Engineer: The target is urease accessory protein UreE from Ureaplasma parvum serovar 3: MTVFKEILDNIANIKNVESYQIENIHLTSDDVLKRVIIISSDQNVEYGIRLEEDKKLMDGDILYKDDYKLVVIRLELSDVLIITAHTIGEMAKIAHNLGNRHMPAQFTETQMIVPYDYLVEEYLQDNKALYERKKIKLKEAFKHCSDAK

The starting design is a 93-residue minibinder: GEVVQIAPGVTMEELPSNDPNLRFFDFTVEHDGRDYEFRVVLKRDPDDPGSYSAIISPLSKVDSKEQARELADRILDALRANGFNVELSQLNV

The predicted pose of the binder on its target:
Amino acid sequence: MTVFKEILDNIANIKNVESYQIENIHLTSDDVLKRVIIISSDQNVEYGIRLEEDKKLMDGDILYKDDYKLVVIRLELSDVLIITAHTIGEMAKIAHNLGNRHMPAQFTETQMIVPYDYLVEEYLQDNKALYERKKIKLKEAFKHCSDAK
Amino acid sequence: GEVVQIAPGVTMEELPSNDPNLRFFDFTVEHDGRDYEFRVVLKRDPDDPGSYSAIISPLSKVDSKEQARELADRILDALRANGFNVELSQLNV
Repeated sequence: MTVFKEILDNIANIKNVESYQIENIHLTSDDVLKRVIIISSDQNVEYGIRLEEDKKLMDGDILYKDDYKLVVIRLELSDVLIITAHTIGEMAKIAHNLGNRHMPAQFTETQMIVPYDYLVEEYLQDNKALYERKKIKLKEAFKHCSDAK
Repeated sequence: GEVVQIAPGVTMEELPSNDPNLRFFDFTVEHDGRDYEFRVVLKRDPDDPGSYSAIISPLSKVDSKEQARELADRILDALRANGFNVELSQLNV
């Protein structure tokens, strides 16, 4: 298994990119937070990725390059609903409802963030909530929500 | 806060907020003899403090998504005429 330890370049800087065979490694927001990433490419080749602690992967980063081939990182962003309310009571009502649906959530001091779900968006609209749908890079993965330990 | 008429047929009231980067308003827009109520949050861009993005949600029934957009555009125009540098982020319909 090949283990990449350095970022060589970014695909945005590559001239004549169409002349290369491109092997993509698709990483989720969960994957990029790991110190050591073990993942299969779109060509079913298993790789390890272990960068120095202060290095961060960006979309389009190149881990391997020769005259014919690039191995390229593709970051998947998380599709989320970001929920805002001007009172604690309104936020508490929304959070209680979504908790009853077993939605995982993250919170800032003033906002609630949940994974996109069509029925959750419908609930928010029906209850006239202030929310925004965005694709964002999460600092932490959503924890799996389970009824049982 | 106080209810203020900021354009013909458009009134607003600022609501309390615990976040200095978020300002909440209730707007009433008059159209064809009816009042349509909207809640608005203006999100201050931390990298450009003079700029806001707006999230707008109807509080009363709207006749269509197209009507809601027209009424939201009147809210945005009224805000801009009163010194807000604002762009719509999302209309929740």

Where do they meet?

Analyst: Every structure and binding effect here is a computational prediction, not a measurement. Binder Phe24 lies against target Thr84, Ala85, His86 and Leu130, and binder Asp19 reaches target Thr110. The binder's fifth strand and tail follow the target from Lys128 to Arg133, while binder Lys43 forms a salt bridge with target Glu132.

Engineer: Estimate whether p.Ser89Lys with p.Gln90Asn improves, impairs or maintains binding.

Analyst: It likely impairs binding severely. In the binder's tail, Ser89 originally hydrogen-bonds to target Glu132, and Gln90 to the backbone of target Tyr131 and Arg133. The mutant has no reliable pose. Disrupting those bonds may be the cause, but neither mutation can be singled out. The starting design remains the template, the best so far, on which we build.

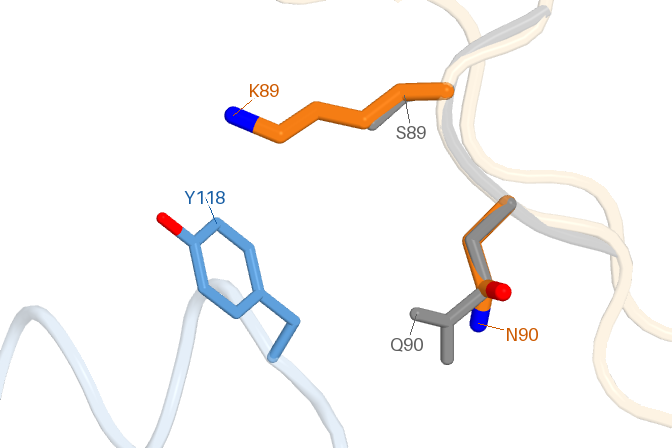
Mutations p.Gln90Asn and p.Ser89Lys, with the old binder overlaid on the new pose, old side chains gray, new ones orange and target Tyr118 blue. Only one of the repeated predictions is pictured each time, with dashes for its possible hydrogen bonds; some don't hold up in repeat predictions, and the text doesn't count them.

Engineer: Would you expect p.Ser57Ala to help this binder engage the target?

Analyst: Yes, it should help slightly. On the fifth strand, serine's hydrogen bond to the backbone of target Ala129 gives way to an alanine that only grazes target Lys128, Ala129 and Leu130. Perhaps that bond does not repay the cost of stripping water from the hydroxyl. This becomes the template.

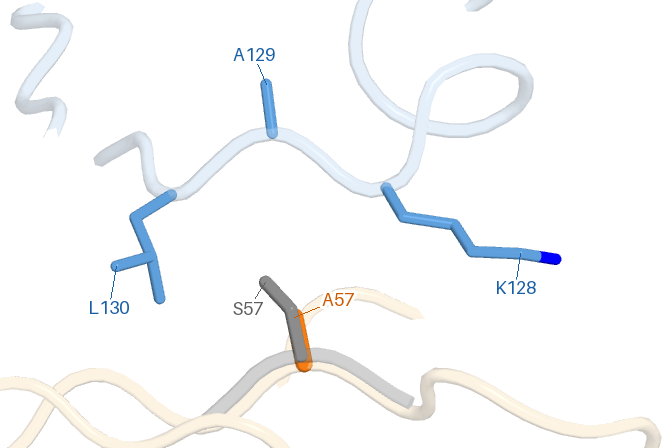
Mutation p.Ser57Ala beside target Lys128, Ala129 and Leu130.

Engineer: Do p.Phe24Asn, p.Val41Ala and p.Ala57Tyr together gain affinity?

Analyst: No, predicted affinity falls sharply, and no convincing pose emerges. Binder Phe24 and Val41, on the third and fourth strands, both cover target Leu130 in the template. Shrinking them probably removes hydrophobic packing, while tyrosine may crowd the space alanine occupies. These effects cannot be separated, and the template stays.

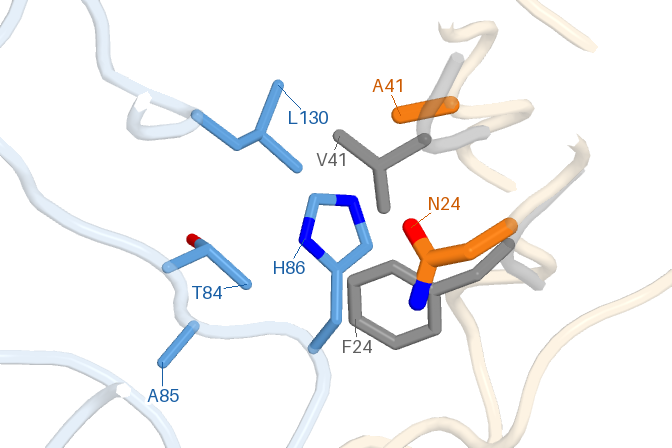
Mutations p.Phe24Asn and p.Val41Ala with target Thr84, Ala85, His86 and Leu130.

Engineer: Can a design with p.Leu22Tyr and p.Thr28Val out-bind the template?

Analyst: No, it is predicted to fall short. Both sit on the third strand. Binder Leu22 only brushes target Thr84 and Thr110, whereas tyrosine packs against and hydrogen-bonds to target Gln111. Binder position 28 makes no lasting contact either way. Elsewhere, binder Arg39 gains a salt bridge to target Glu90, but binder Asp19 loses its hydrogen bond to target Thr110. These mixed changes do not explain the decline. The pair is dropped.

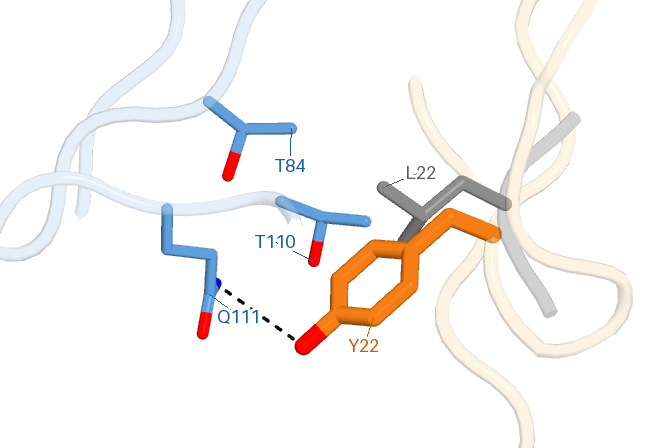
Mutation p.Leu22Tyr near target Thr84, Thr110 and Gln111.

Engineer: Is p.Leu22Tyr with p.Ile55Val and p.Arg69Glu an upgrade over the template?

Analyst: Yes, it's a predicted upgrade. Binder Tyr22 again bonds to target Gln111 and now also rests against target Thr110. On the fifth strand, the smaller Val55 keeps isoleucine's contact with target Glu132 but leaves target Tyr131. Position 69, in the binder's helix, has no stable target contact before or after. Tyrosine's ring and hydroxyl plausibly suit this polar patch, though no mutation earns the credit alone. All three enter the template.

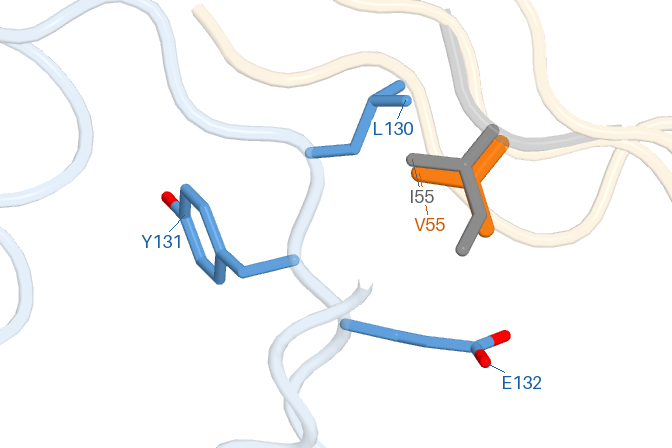
Mutation p.Ile55Val opposite target Leu130, Tyr131 and Glu132.

Engineer: I'm curious whether p.Asp19Leu with p.Val41Leu leaves the target bound more firmly.

Analyst: Yes, more firmly, as modelled. Binder Leu41 keeps valine's contact with target Leu130 and extends to target Thr84, perhaps filling that patch better. In the binder's loop, Leu19 lies against target Thr110, as aspartate does. Hydrogen bonds also appear from binder Tyr22 to target Thr110 and from the backbone of binder Pro16 to target His86, although binder Arg39 loses its salt bridge. Both mutations are carried forward.

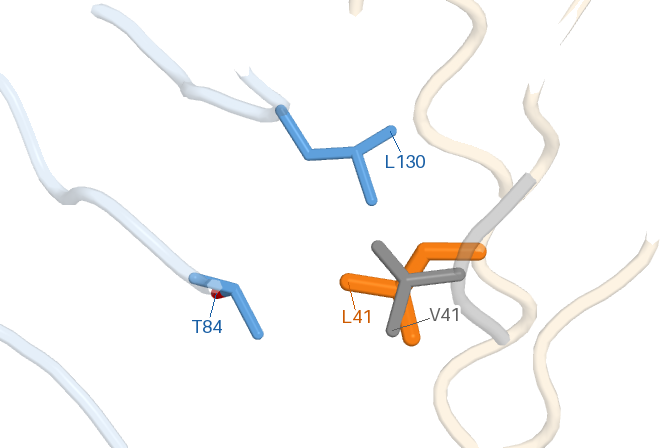
Mutation p.Val41Leu with target Thr84 and Leu130.

Engineer: Estimate what p.Tyr22Ser with p.Val93Arg does to binding.

Analyst: It likely impairs it. Serine loses all of tyrosine's contacts with target Thr84, Thr110 and Gln111. At the binder's end, Arg93 touches and hydrogen-bonds to target Gln125, which valine engages through its backbone. Losing the tyrosine seems the likelier cause, though it is not isolated. The template stands.

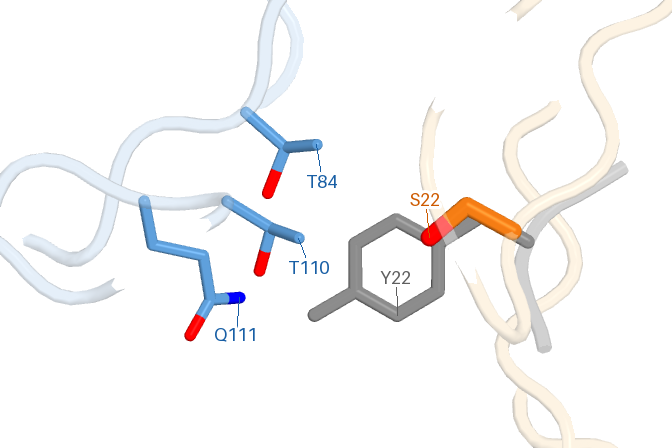
Mutation p.Tyr22Ser with target Thr84, Thr110 and Gln111.

Engineer: Would you expect p.Asp32Gly, p.Pro46Glu and p.Val62Leu to help engagement?

Analyst: No, predicted engagement seems unaffected. These binder loop positions make no persistent target contact with either set of side chains, which probably explains their tolerance. None is kept.

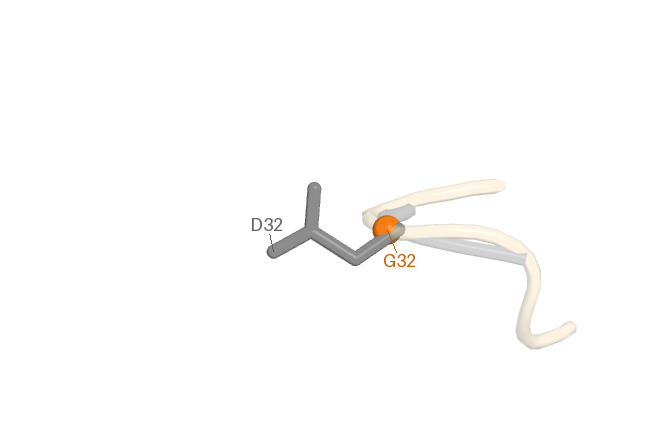
Mutation p.Asp32Gly, with no target residue near enough to draw.

Engineer: Is p.Leu19Asn a gain-of-affinity mutation?

Analyst: No, computed affinity is essentially unchanged. Asparagine only skims target Thr110, where leucine packs, and binder Tyr22 lets go of target Gln111. Those particular contacts appear dispensable here. The template retains Leu19.

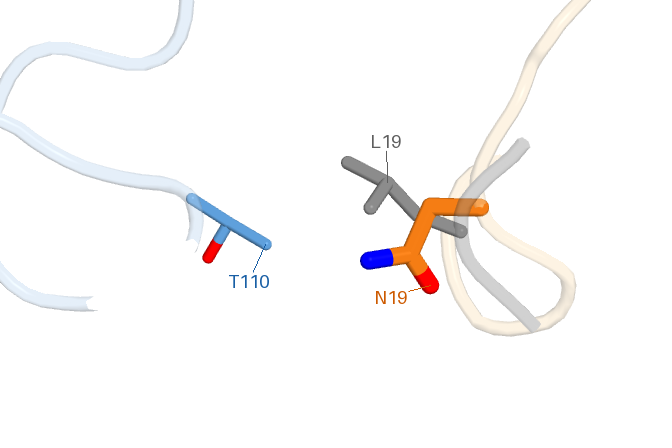
Mutation p.Leu19Asn beside target Thr110.

Engineer: Can the p.Gln90Tyr design out-bind the template?

Analyst: No, the prediction is roughly a tie. In the tail, tyrosine preserves glutamine's packing against target Tyr131 and Glu132, and leans on target Arg133 instead of bonding to its backbone. The binder's backbone also loses hydrogen bonds to target Lys128 and Gln125. Added packing may offset the lost bonds. The template keeps Gln90.

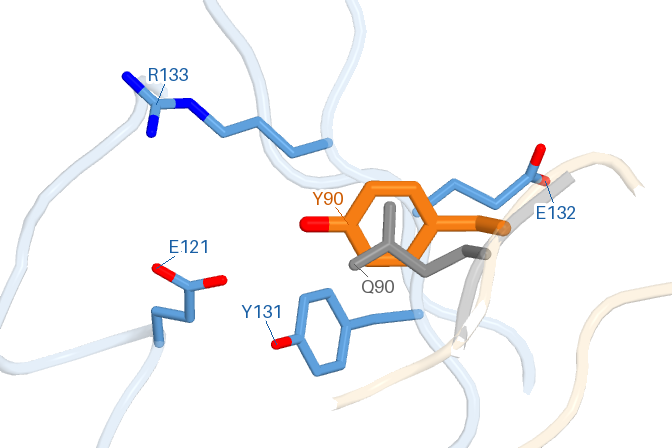
Mutation p.Gln90Tyr with target Glu121, Tyr131, Glu132 and Arg133.

Engineer: Is p.Val55Tyr an upgrade for binding?

Analyst: No, it's a large predicted downgrade. Binder Val55 sits against target Leu130 and Glu132, while the tyrosine design cannot be placed with confidence. The ring is probably too bulky for that space, so valine stays.

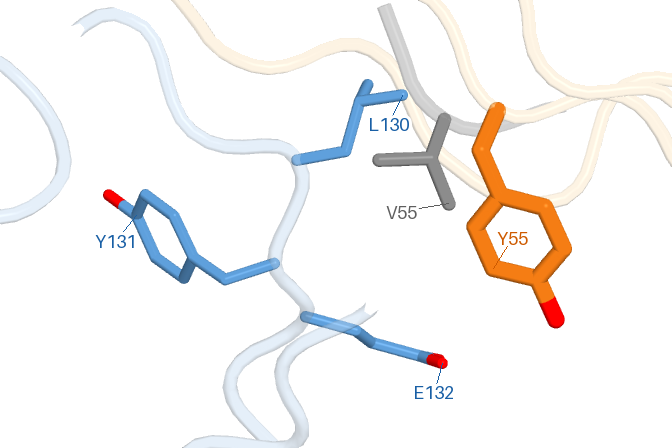
Mutation p.Val55Tyr with target Leu130, Tyr131 and Glu132.

Engineer: I'm curious whether p.Val55Leu holds the target more firmly than the template does.

Analyst: No, it is expected to hold much less firmly. Leucine keeps valine's contacts and adds target Tyr131, but binder Lys43 loses its salt bridge to target Glu132. Size alone is an unlikely explanation, since the starting isoleucine is just as large. Valine and isoleucine both branch at the beta carbon, which suits strands, and leucine's different shape may shift the local fit. The template is unchanged.

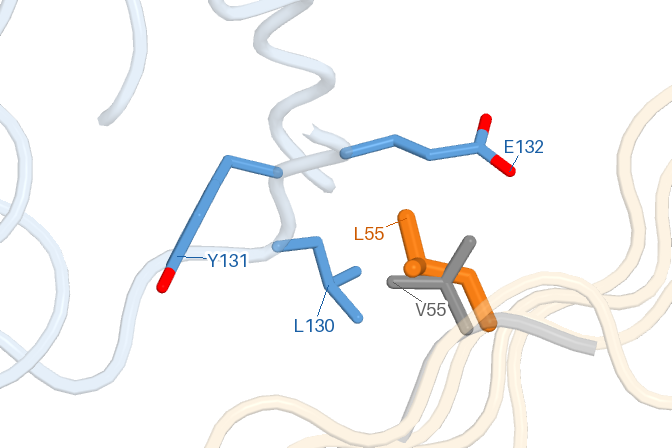
Mutation p.Val55Leu facing target Leu130, Tyr131 and Glu132.

Engineer: Estimate the effect of p.Arg39Lys, p.Lys43Asn and p.Val55Phe together.

Analyst: They likely impair binding greatly, leaving no trustworthy pose. On the template's fourth strand, Arg39 contacts target Leu130 and Lys43 pairs with target Glu132. Neutral asparagine cannot form that salt bridge, and phenylalanine puts another ring at binder position 55. The tyrosine result suggests the ring could be enough, so the other mutations' costs remain unknown. None is adopted.

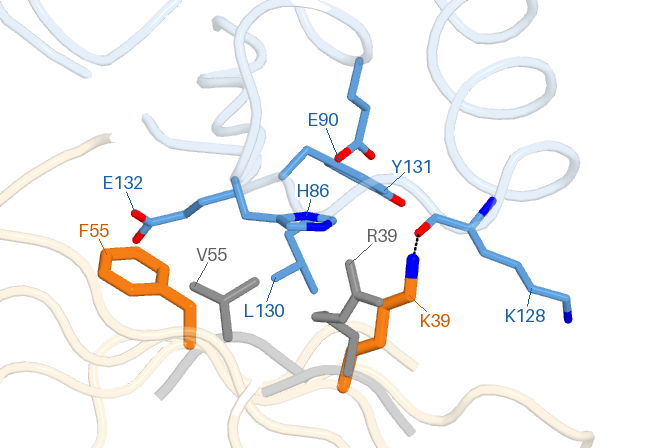
Mutations p.Arg39Lys and p.Val55Phe with target His86, Glu90, Lys128, Leu130, Tyr131 and Glu132.

Engineer: Would you expect p.Pro58Glu with p.Val93His to help?

Analyst: No, modelled engagement is about the same. On the fifth strand, glutamate, like proline, hardly reaches target Lys128. Histidine loses the terminal valine's backbone bond to target Gln125, and binder Leu59 releases target Lys128. Those contacts apparently matter little, and the template stays.

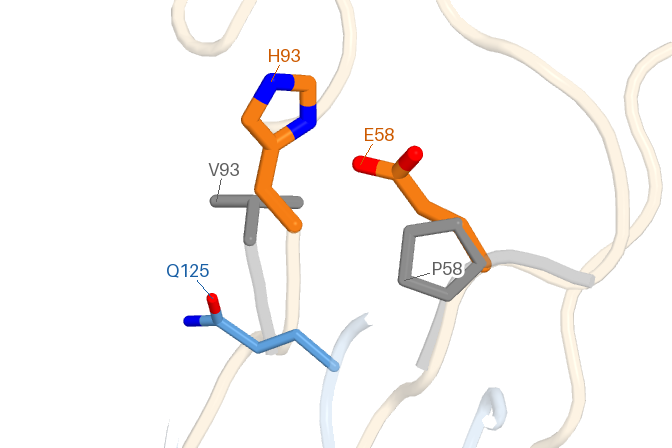
Mutations p.Pro58Glu and p.Val93His with target Gln125.

Engineer: Which design is best overall?

Analyst: The one carrying p.Asp19Leu, p.Leu22Tyr, p.Val41Leu, p.Ile55Val, p.Ser57Ala and p.Arg69Glu: GEVVQIAPGVTMEELPSNLPNYRFFDFTVEHDGRDYEFRVLLKRDPDDPGSYSAVIAPLSKVDSKEQAEELADRILDALRANGFNVELSQLNV

Its predicted binding is far better than the starting design's, with moderate confidence in the interface.

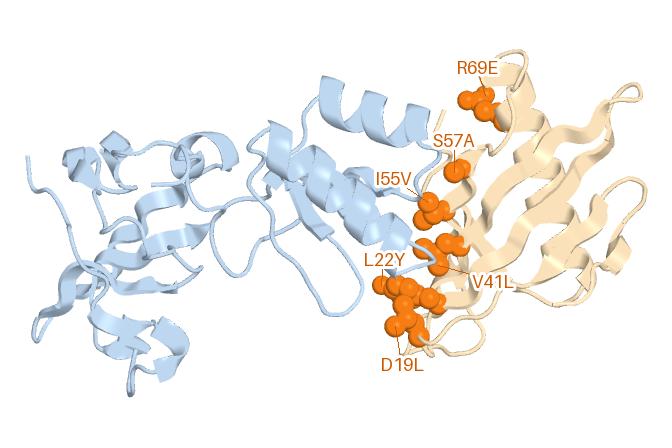
The final complex, with the target pale blue, the binder pale orange and side chains that differ from the start as orange spheres.

Engineer: What does this target want from a binder?

Analyst: The predictions favor hydrophobic cover over target Thr84 and Leu130, supplied by binder Phe24 and Leu41. They also favor binder Tyr22, which both packs and hydrogen-bonds around target Thr110. Target Glu132 is partnered by the binder's positive Lys43 and polar Ser89. These preferences are inferred from combined mutations.

Single mutations support a compact, beta-branched valine at binder position 55 and, slightly, alanine over serine at 57. Binder positions 19 and 90 tolerate some variation. The predictions argue against leucine or aromatic rings at binder position 55 and, less directly, against shrinking binder Tyr22 or Phe24, or replacing binder Ser89 and Gln90 together with lysine and asparagine.